The target is a nucleotidyltransferase domain-containing protein from a Candidatus Pacearchaeota archaeon. The site spans helices and strands, including the target's C-terminal stretch, and the binder is a nanobody that engages it through CDR2 and CDR3. All structures and binding outcomes here are computed, not measured in an assay.

Target: MDKKKSIKIIKEFAKKLGKEYDIERIIFFGSRATGNYSRDSDIDLIIVSEDFKGMNRLQRGVNMYNYWPWIIPVDFICLTKNEFNQLKNKITIVQQAIKEGILFN

Starting nanobody: QVQLVESGGGSVQAGGSLRLSCAASGTTFSINAMGWFRQAPGKEREGVAALHRRLDFPYYADSVKGRFTVSLDNAKNTVYLQMNSLKPEDTALYYCAANTGGSLKLLSPDVYDYWGQGTQVTVSA

Co-folded model of the target and the binder:
């Protein structure tokens, strides 16, 4: 699946999710965002929302799959605003996503 | 349409400092990031520094880290480049650029939609 189709799917996902969550940002990253991907590569997403406060990591990820009806592998990294800000300033996958990714509103 | 106007270039001795400014006008609400690029004669244009408005995250080329600081005044739609400890190899034509898309590869010239005319920086030994 090419980058253009991935972007279209992510926009539809973001629209659905935004009806239930106050989404600060979504970053599409990883091999499908850069175009250097294999057939089996996941879509990799960072999702930032204050609505994740009080949820553990498993709850956040599981809840996101309710808004992902496509049969396309996806990996969610769900962060609060504070968690995102802490991780962006260290050598982390979040910092790398900021350098290589695509920001969605 | 966005227009970009650079200022602050000039000549300085090695070890000196310069501060570049770039003011954006027009449909500035569409700007997501602003960046500084440079091109020496016979070389390709290279990314120097950039700042994303929404992420508050500075990007730097390895060759300028610790010497250059990028900053953004959102109220004035103006990006600045403070260049300290200048070296002769910093001599180049410096360009301001604005990104209106979603890509975060902000040191790549390919992701920028608008460009200024450039301001010359010359660092003598």
């Amino acid at each position: 699946m090419d980058k253009k189709k991935s972007i279209k799917i992510i926009k539809e996902f973001a629209k659905k999710l935004g009806k239930e969550y106050d989404i600060e940002r979504i970053i599409f990253f990883g091999s499908r965002a850069t175009g250097n991907y294999s057939r089996d590569s996941d879509i990799d997403l960072i999702i930032v929302s204050e609505d994740f406060k009080g949820m553990n990591r498993l709850q956040r990820g599981v809840n996101m799959y309710n808004y992902w009806p496509w049969i396309i592998p996806v990996d969610f990294i769900c962060l609060t605003k504070n968690e995102f800000n802490q991780l962006k300033n260290k050598i982390t996958i979040v910092q790398q996503a900021i350098k290589e990714g695509i920001l969605f509103n | 349409q966005v227009q970009l106007v650079e200022s602050g270039g000039g000549s300085v001795q090695a070890g000196g400092s310069l501060r570049l400014s770039c003011a954006a006008s027009g449909t500035t609400f569409s700007i997501n990031a602003m960046g500084w690029f440079r091109q020496a004669p016979g070389k390709e244009r290279e990314g120097v520094a950039a700042l994303h408005r929404r992420l508050d995250f500075p990007y730097y080329a390895d060759s300028v880290k610790g010497r250059f600081t990028v900053s953004l005044d959102n109220a004035k739609n103006t990006v600045y480049l403070q260049m300290n400890s200048l070296k002769p190899e910093d001599t180049a034509l410096y360009y301001c650029a604005a990104n209106t898309g979603g890509s975060l590869k902000l040191l790549s010239p390919d992701v920028y939609d608008y460009w200024g005319q450039g301001t010359q920086v010359t660092v003598s030994a």

Numbering is sequential along each chain. Every swap is in the nanobody, where positions 52–59 lie in CDR2 and 102–105 in CDR3. Each variant is built from and compared with the reference, the best design so far.

## Variant 1

Problem: Would threonine in place of Ser103 and valine in place of Leu104 weaken predicted binding?

Solution: Yes, greatly, and no reliable pose emerges. Ser103 only grazes the target, but Leu104 nestles against target Ile27, Ile98, Gly101 and Leu103. Shorter valine may not fill that hydrophobic space.

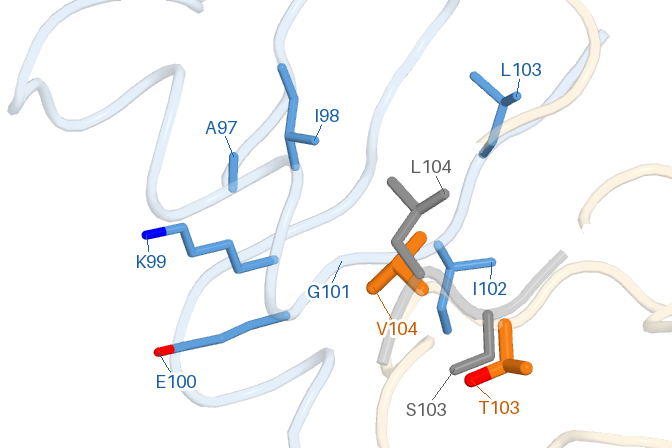
Thr103 and Val104 near target Ile98 and Gly101, with old side chains gray, new ones orange and target residues blue. The close-ups each come from a single predicted structure, whose polar contacts are dashed; some don't hold up in repeat predictions, and the text doesn't count them.

## Variant 2

Problem: How does predicted affinity compare with serine in place of Phe57 and phenylalanine in place of Leu104?

Solution: It falls far short, with placement uncertain. Serine removes a ring lying against target Lys88, Gln95, Ile98 and Lys99, while phenylalanine may crowd leucine's niche.

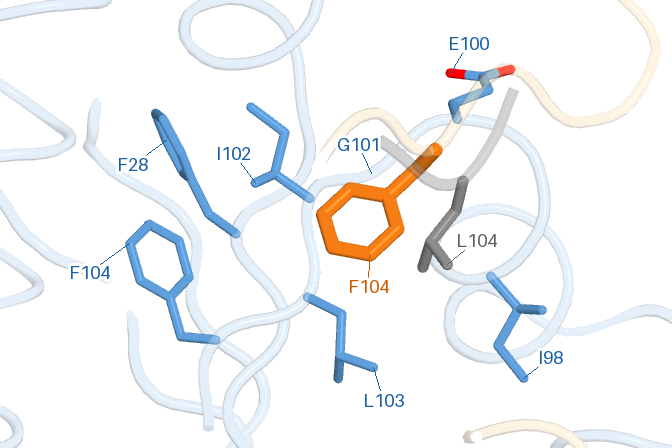
Phe104 near target Ile98 and Leu103.

## Variant 3

Problem: Do aspartate in place of Gly102 and proline in place of Ser103 enhance predicted affinity?

Solution: No, it is much diminished, and the pose is unresolved. Gly102 forms a backbone hydrogen bond with target Leu103, which a rigid neighbouring proline could distort.

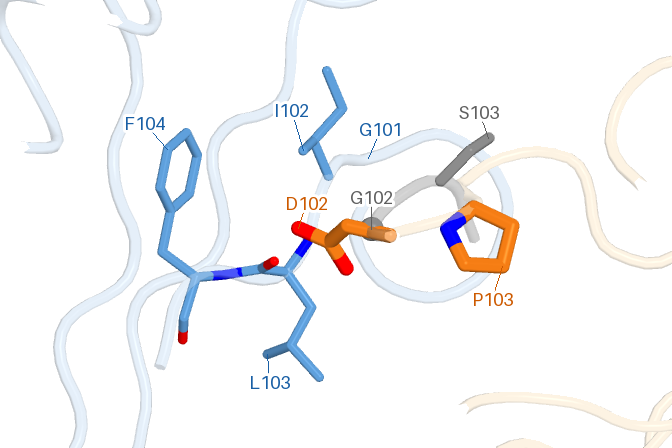
Asp102 and Pro103 near target Ile102 and Leu103.

## Variant 4

Problem: Is proline in place of Arg54, with threonine in place of Gly102, a predicted upgrade or downgrade?

Solution: A large downgrade, without a dependable pose. Arg54 hydrogen-bonds to target Asn105 and, through backbone, to target Arg25. Proline may disrupt this, or branched threonine may strain CDR3's backbone pairing.

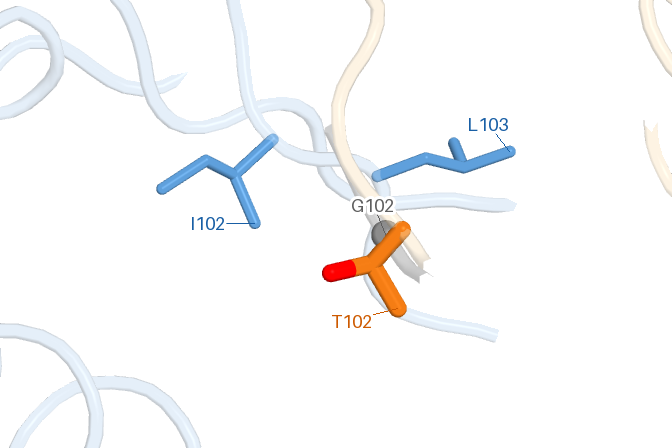
Thr102 near target Ile102 and Leu103.

## Variant 5

Problem: Would serine in place of Asp56 and tyrosine in place of Phe57 make modelled binding worse or better?

Solution: Worse, and docking is uncertain. Asp56 only brushes target Lys88, though its charge may help. Tyrosine's added hydroxyl might also fit poorly where Phe57 sits.

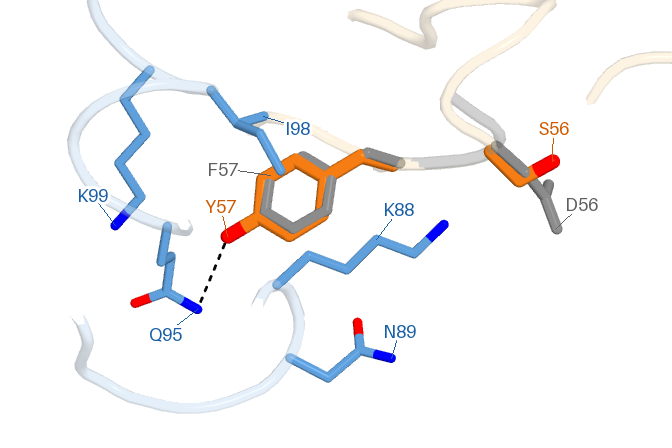
Ser56 and Tyr57 near target Lys88 and Ile98.

## Variant 6

Problem: Would glutamate in place of Gly102 and arginine in place of Lys105 weaken predicted binding?

Solution: No, it is about equal, so the reference stays. Glu102 keeps the backbone bond to target Leu103, and Arg105 rests on target Glu100 as lysine does. Position 102 evidently has room for a side chain.

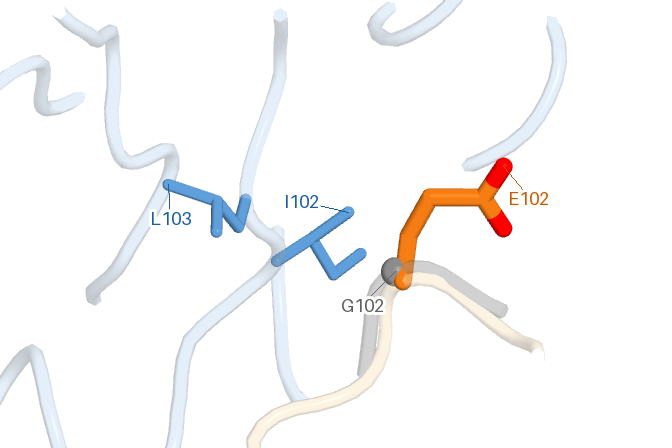
Glu102 near target Ile102 and Leu103.

## Variant 7

Problem: How does predicted affinity compare with phenylalanine in place of His52 and serine in place of Leu55?

Solution: It falls well below the reference, with no convincing pose. His52 hardly meets the target, whereas Leu55 packs against target Arg25, Phe84 and Ile98. Small, polar serine probably cannot cover that patch.

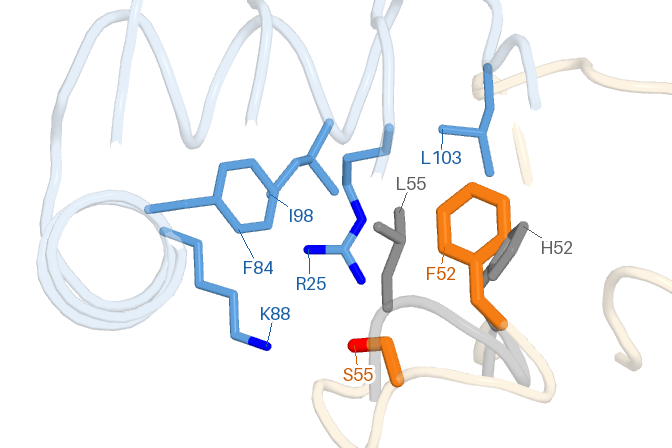
Phe52 and Ser55 near target Phe84 and Leu103.

## Variant 8

Problem: Do tyrosine in place of Arg54 and isoleucine in place of Pro58 enhance predicted affinity?

Solution: No, it drops sharply, leaving placement unclear. Tyrosine may not reproduce arginine's bond to target Asn105. Pro58 has no lasting target contact but could shape the loop.

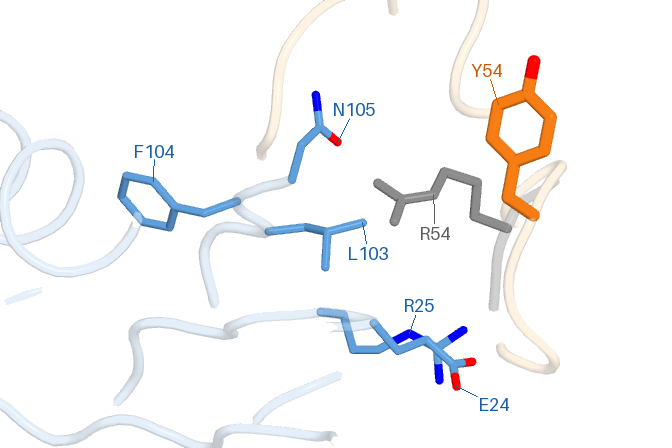
Tyr54 near target Arg25 and Asn105.

## Variant 9

Problem: Is serine in place of Arg54, with leucine in place of Phe57, a predicted upgrade or downgrade?

Solution: A steep downgrade, lacking a trustworthy pose. Serine may be too short to reach target Asn105, and leucine lacks the flat face that Phe57 offers target Ile98 and its neighbours.

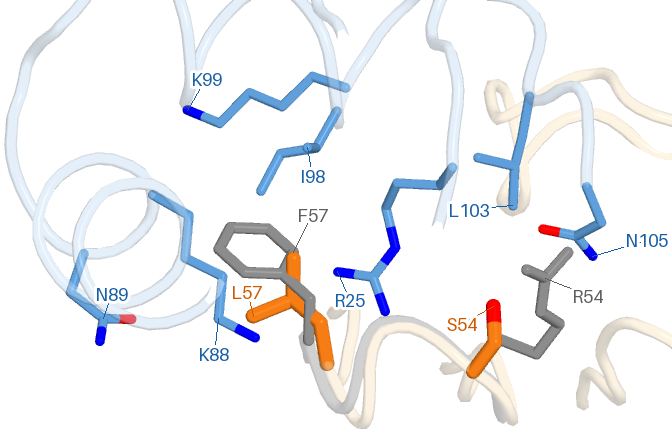
Ser54 and Leu57 near target Asn105 and Ile98.

## Variant 10

Problem: Would tryptophan in place of Asp56 and asparagine in place of Lys105 make modelled binding worse or better?

Solution: Much worse, and no pose is convincing. The swaps remove charges that may complement target Lys88 and Glu100, respectively, and tryptophan adds considerable bulk.

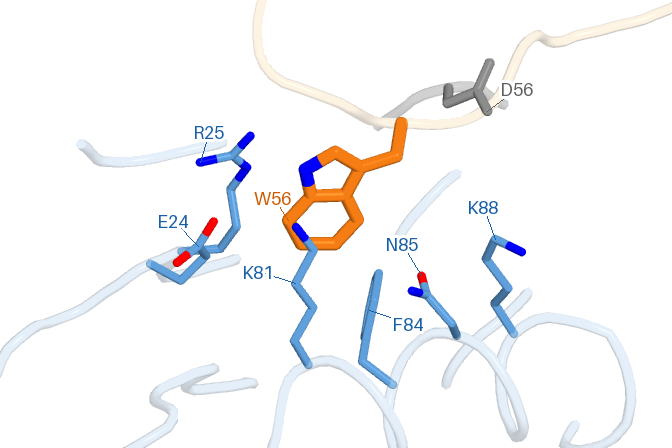
Trp56 near target Phe84 and Lys88.

## Variant 11

Problem: Would tyrosine in place of Arg54 and glutamine in place of Phe57 weaken predicted binding?

Solution: Yes, severely, with docking unresolved. Polar glutamine probably replaces the ring's packing on target Ile98 poorly, though Tyr54, again untested alone, may contribute.

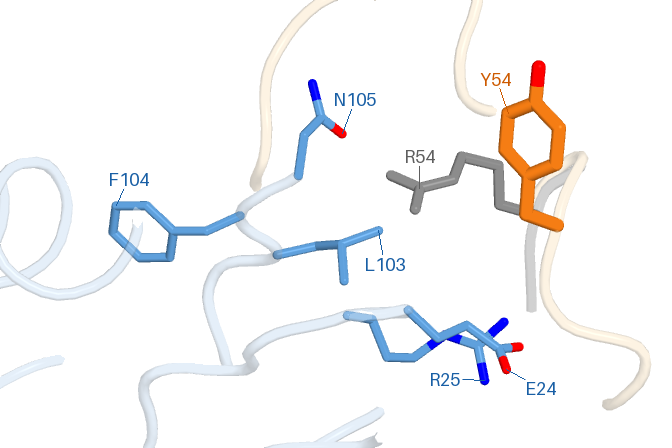
Tyr54 near target Arg25 and Asn105.

## Variant 12

Problem: How does predicted affinity compare with glutamate in place of Arg54 and tyrosine in place of Ser103?

Solution: It outperforms the reference, and both swaps carry forward. Glu54 keeps the hydrogen bond to target Asn105 but loses the backbone bond to target Arg25. Tyr103 packs against target Lys3 and Ile102, where serine offers little, while the nanobody's Lys105 slips off target Glu100. Added packing, or removing a positive charge beside target Arg25, could explain the gain.

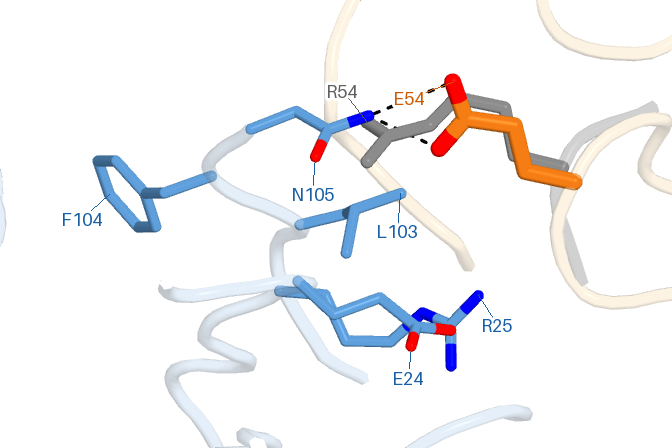
Glu54 near target Arg25 and Asn105.

## Variant 13

Problem: Do tryptophan in place of Leu55 and aspartate in place of Lys105 enhance predicted affinity?

Solution: No, it is greatly diminished, with no reliable placement. Tryptophan may overfill leucine's spot against target Phe84 and Ile98. Lys105 now only skims the target, but aspartate could repel target Glu100.

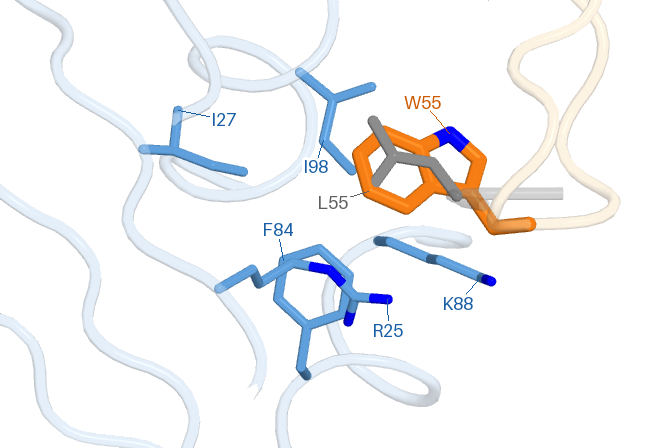
Trp55 near target Phe84 and Ile98.

## Variant 14

Problem: Is arginine in place of Gly102, with glutamate in place of Tyr103, a predicted upgrade or downgrade?

Solution: An upgrade, and it becomes the reference. Arg102 keeps glycine's backbone pairing with target Leu103, adds another hydrogen bond to that backbone, and packs on target Ile102 and Phe104. Glu103 trades tyrosine's packing for a salt bridge with target Lys3, and Glu54 regains the backbone bond to target Arg25. Together these apparently outweigh Arg102's closeness to the positively charged target Lys11.

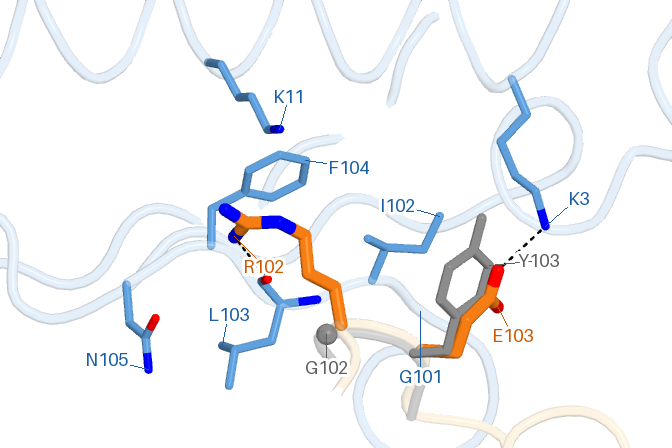
Arg102 and Glu103 near target Lys3, Lys11 and Phe104.

## Variant 15

Problem: Would alanine in place of Leu104 and glycine in place of Lys105 make modelled binding worse or better?

Solution: Far worse, with the pose in doubt. Alanine likely leaves a gap against target Ile27, Ile98 and Leu103, and glycine may loosen the loop.

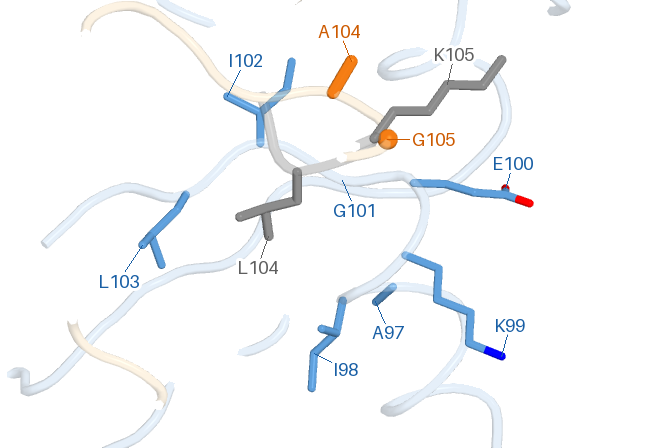
Ala104 and Gly105 near target Ile98 and Glu100.

## Variant 16

Problem: Would histidine in place of Tyr59 and serine in place of Leu104 weaken predicted binding?

Solution: Yes, markedly, and no dependable pose appears. Tyr59 packs on target Ile98 and Lys99 and hydrogen-bonds to the former's backbone, which shorter histidine may not reach. Serine also removes leucine's hydrophobic bulk.

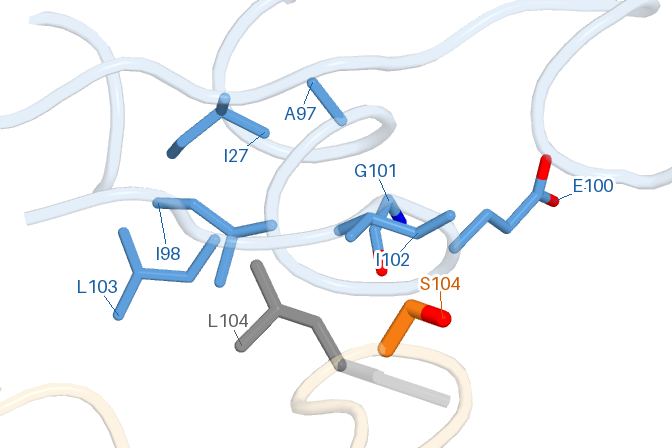
Ser104 near target Ile27 and Ile98.

## Variant 17

Problem: How does predicted affinity compare with aspartate in place of Tyr59 and valine in place of Arg102?

Solution: It falls far short. Asp59 gains a salt bridge with target Lys99 but loses tyrosine's packing and hydrogen bond with target Ile98. Val102 keeps the backbone pairing, yet loses target Phe104 and the extra hydrogen bond. Glu54's backbone bond to target Arg25 also disappears. More favorable charges seemingly cannot repay these losses.

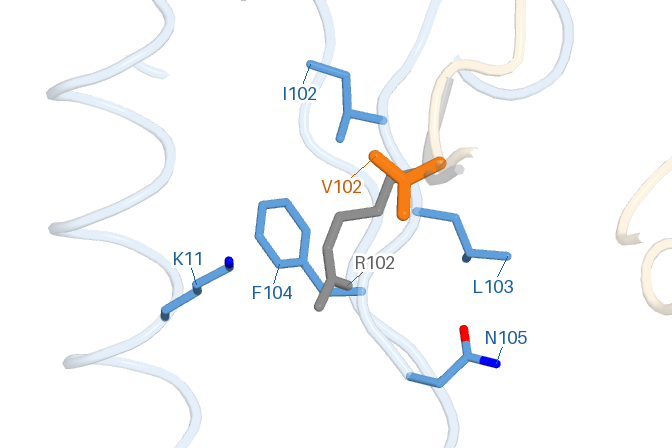
Val102 near target Ile102 and Phe104.

## Variant 18

Problem: Do threonine in place of Pro58 and arginine in place of Lys105 enhance predicted affinity?

Solution: Yes, and both are kept. Arg105 rests against the oppositely charged target Glu100, which lysine has left. Glu54 exchanges its backbone bond to target Arg25 for a salt bridge and packs on target Asn105. Like proline, Thr58 makes no lasting target contact, so contacts do not reveal its role.

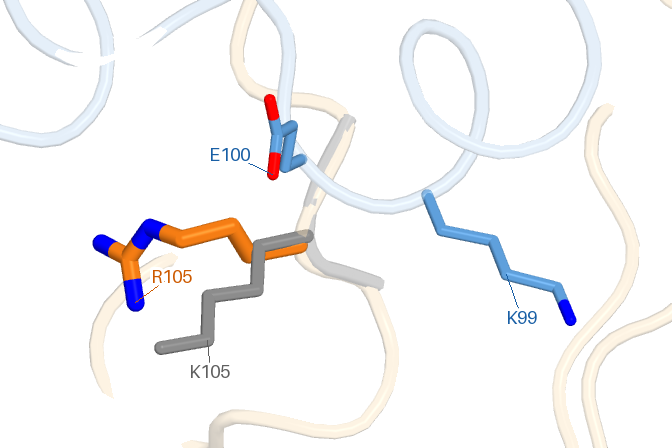
Arg105 near target Lys99 and Glu100.

## What the target wants

Variant 18 is the best design overall, with a confidently modelled interface and predicted binding far better than the start's.

Final nanobody: QVQLVESGGGSVQAGGSLRLSCAASGTTFSINAMGWFRQAPGKEREGVAALHRELDFTYYADSVKGRFTVSLDNAKNTVYLQMNSLKPEDTALYYCAANTGRELRLLSPDVYDYWGQGTQVTVSA

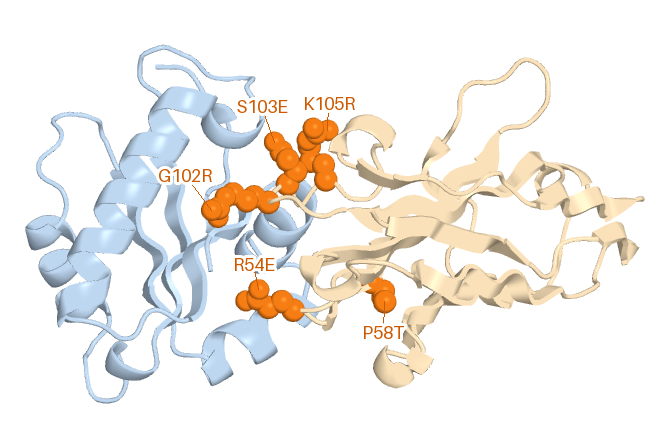
The final complex, with the target pale blue, the nanobody pale orange and changed side chains as orange spheres.

The predictions favor keeping the nanobody's Leu55, Phe57, Tyr59 and Leu104, a hydrophobic and aromatic set converging on target Ile98. They also favor preserving the backbone bonds from nanobody positions 102 and 104 to target Leu103 and Gly101.

Around that core, they favor long, charged side chains: glutamate at 54 for target Arg25 and Asn105, glutamate at 103 for target Lys3, arginine at 105 for target Glu100, and arginine at 102 lying along target Ile102 and Phe104.

They disfavor shrinking, enlarging or adding polarity to the core residues, and give no support to proline at 54 or 103, or to short side chains at 105. Because every swap comes paired with another, these individual preferences remain inferences.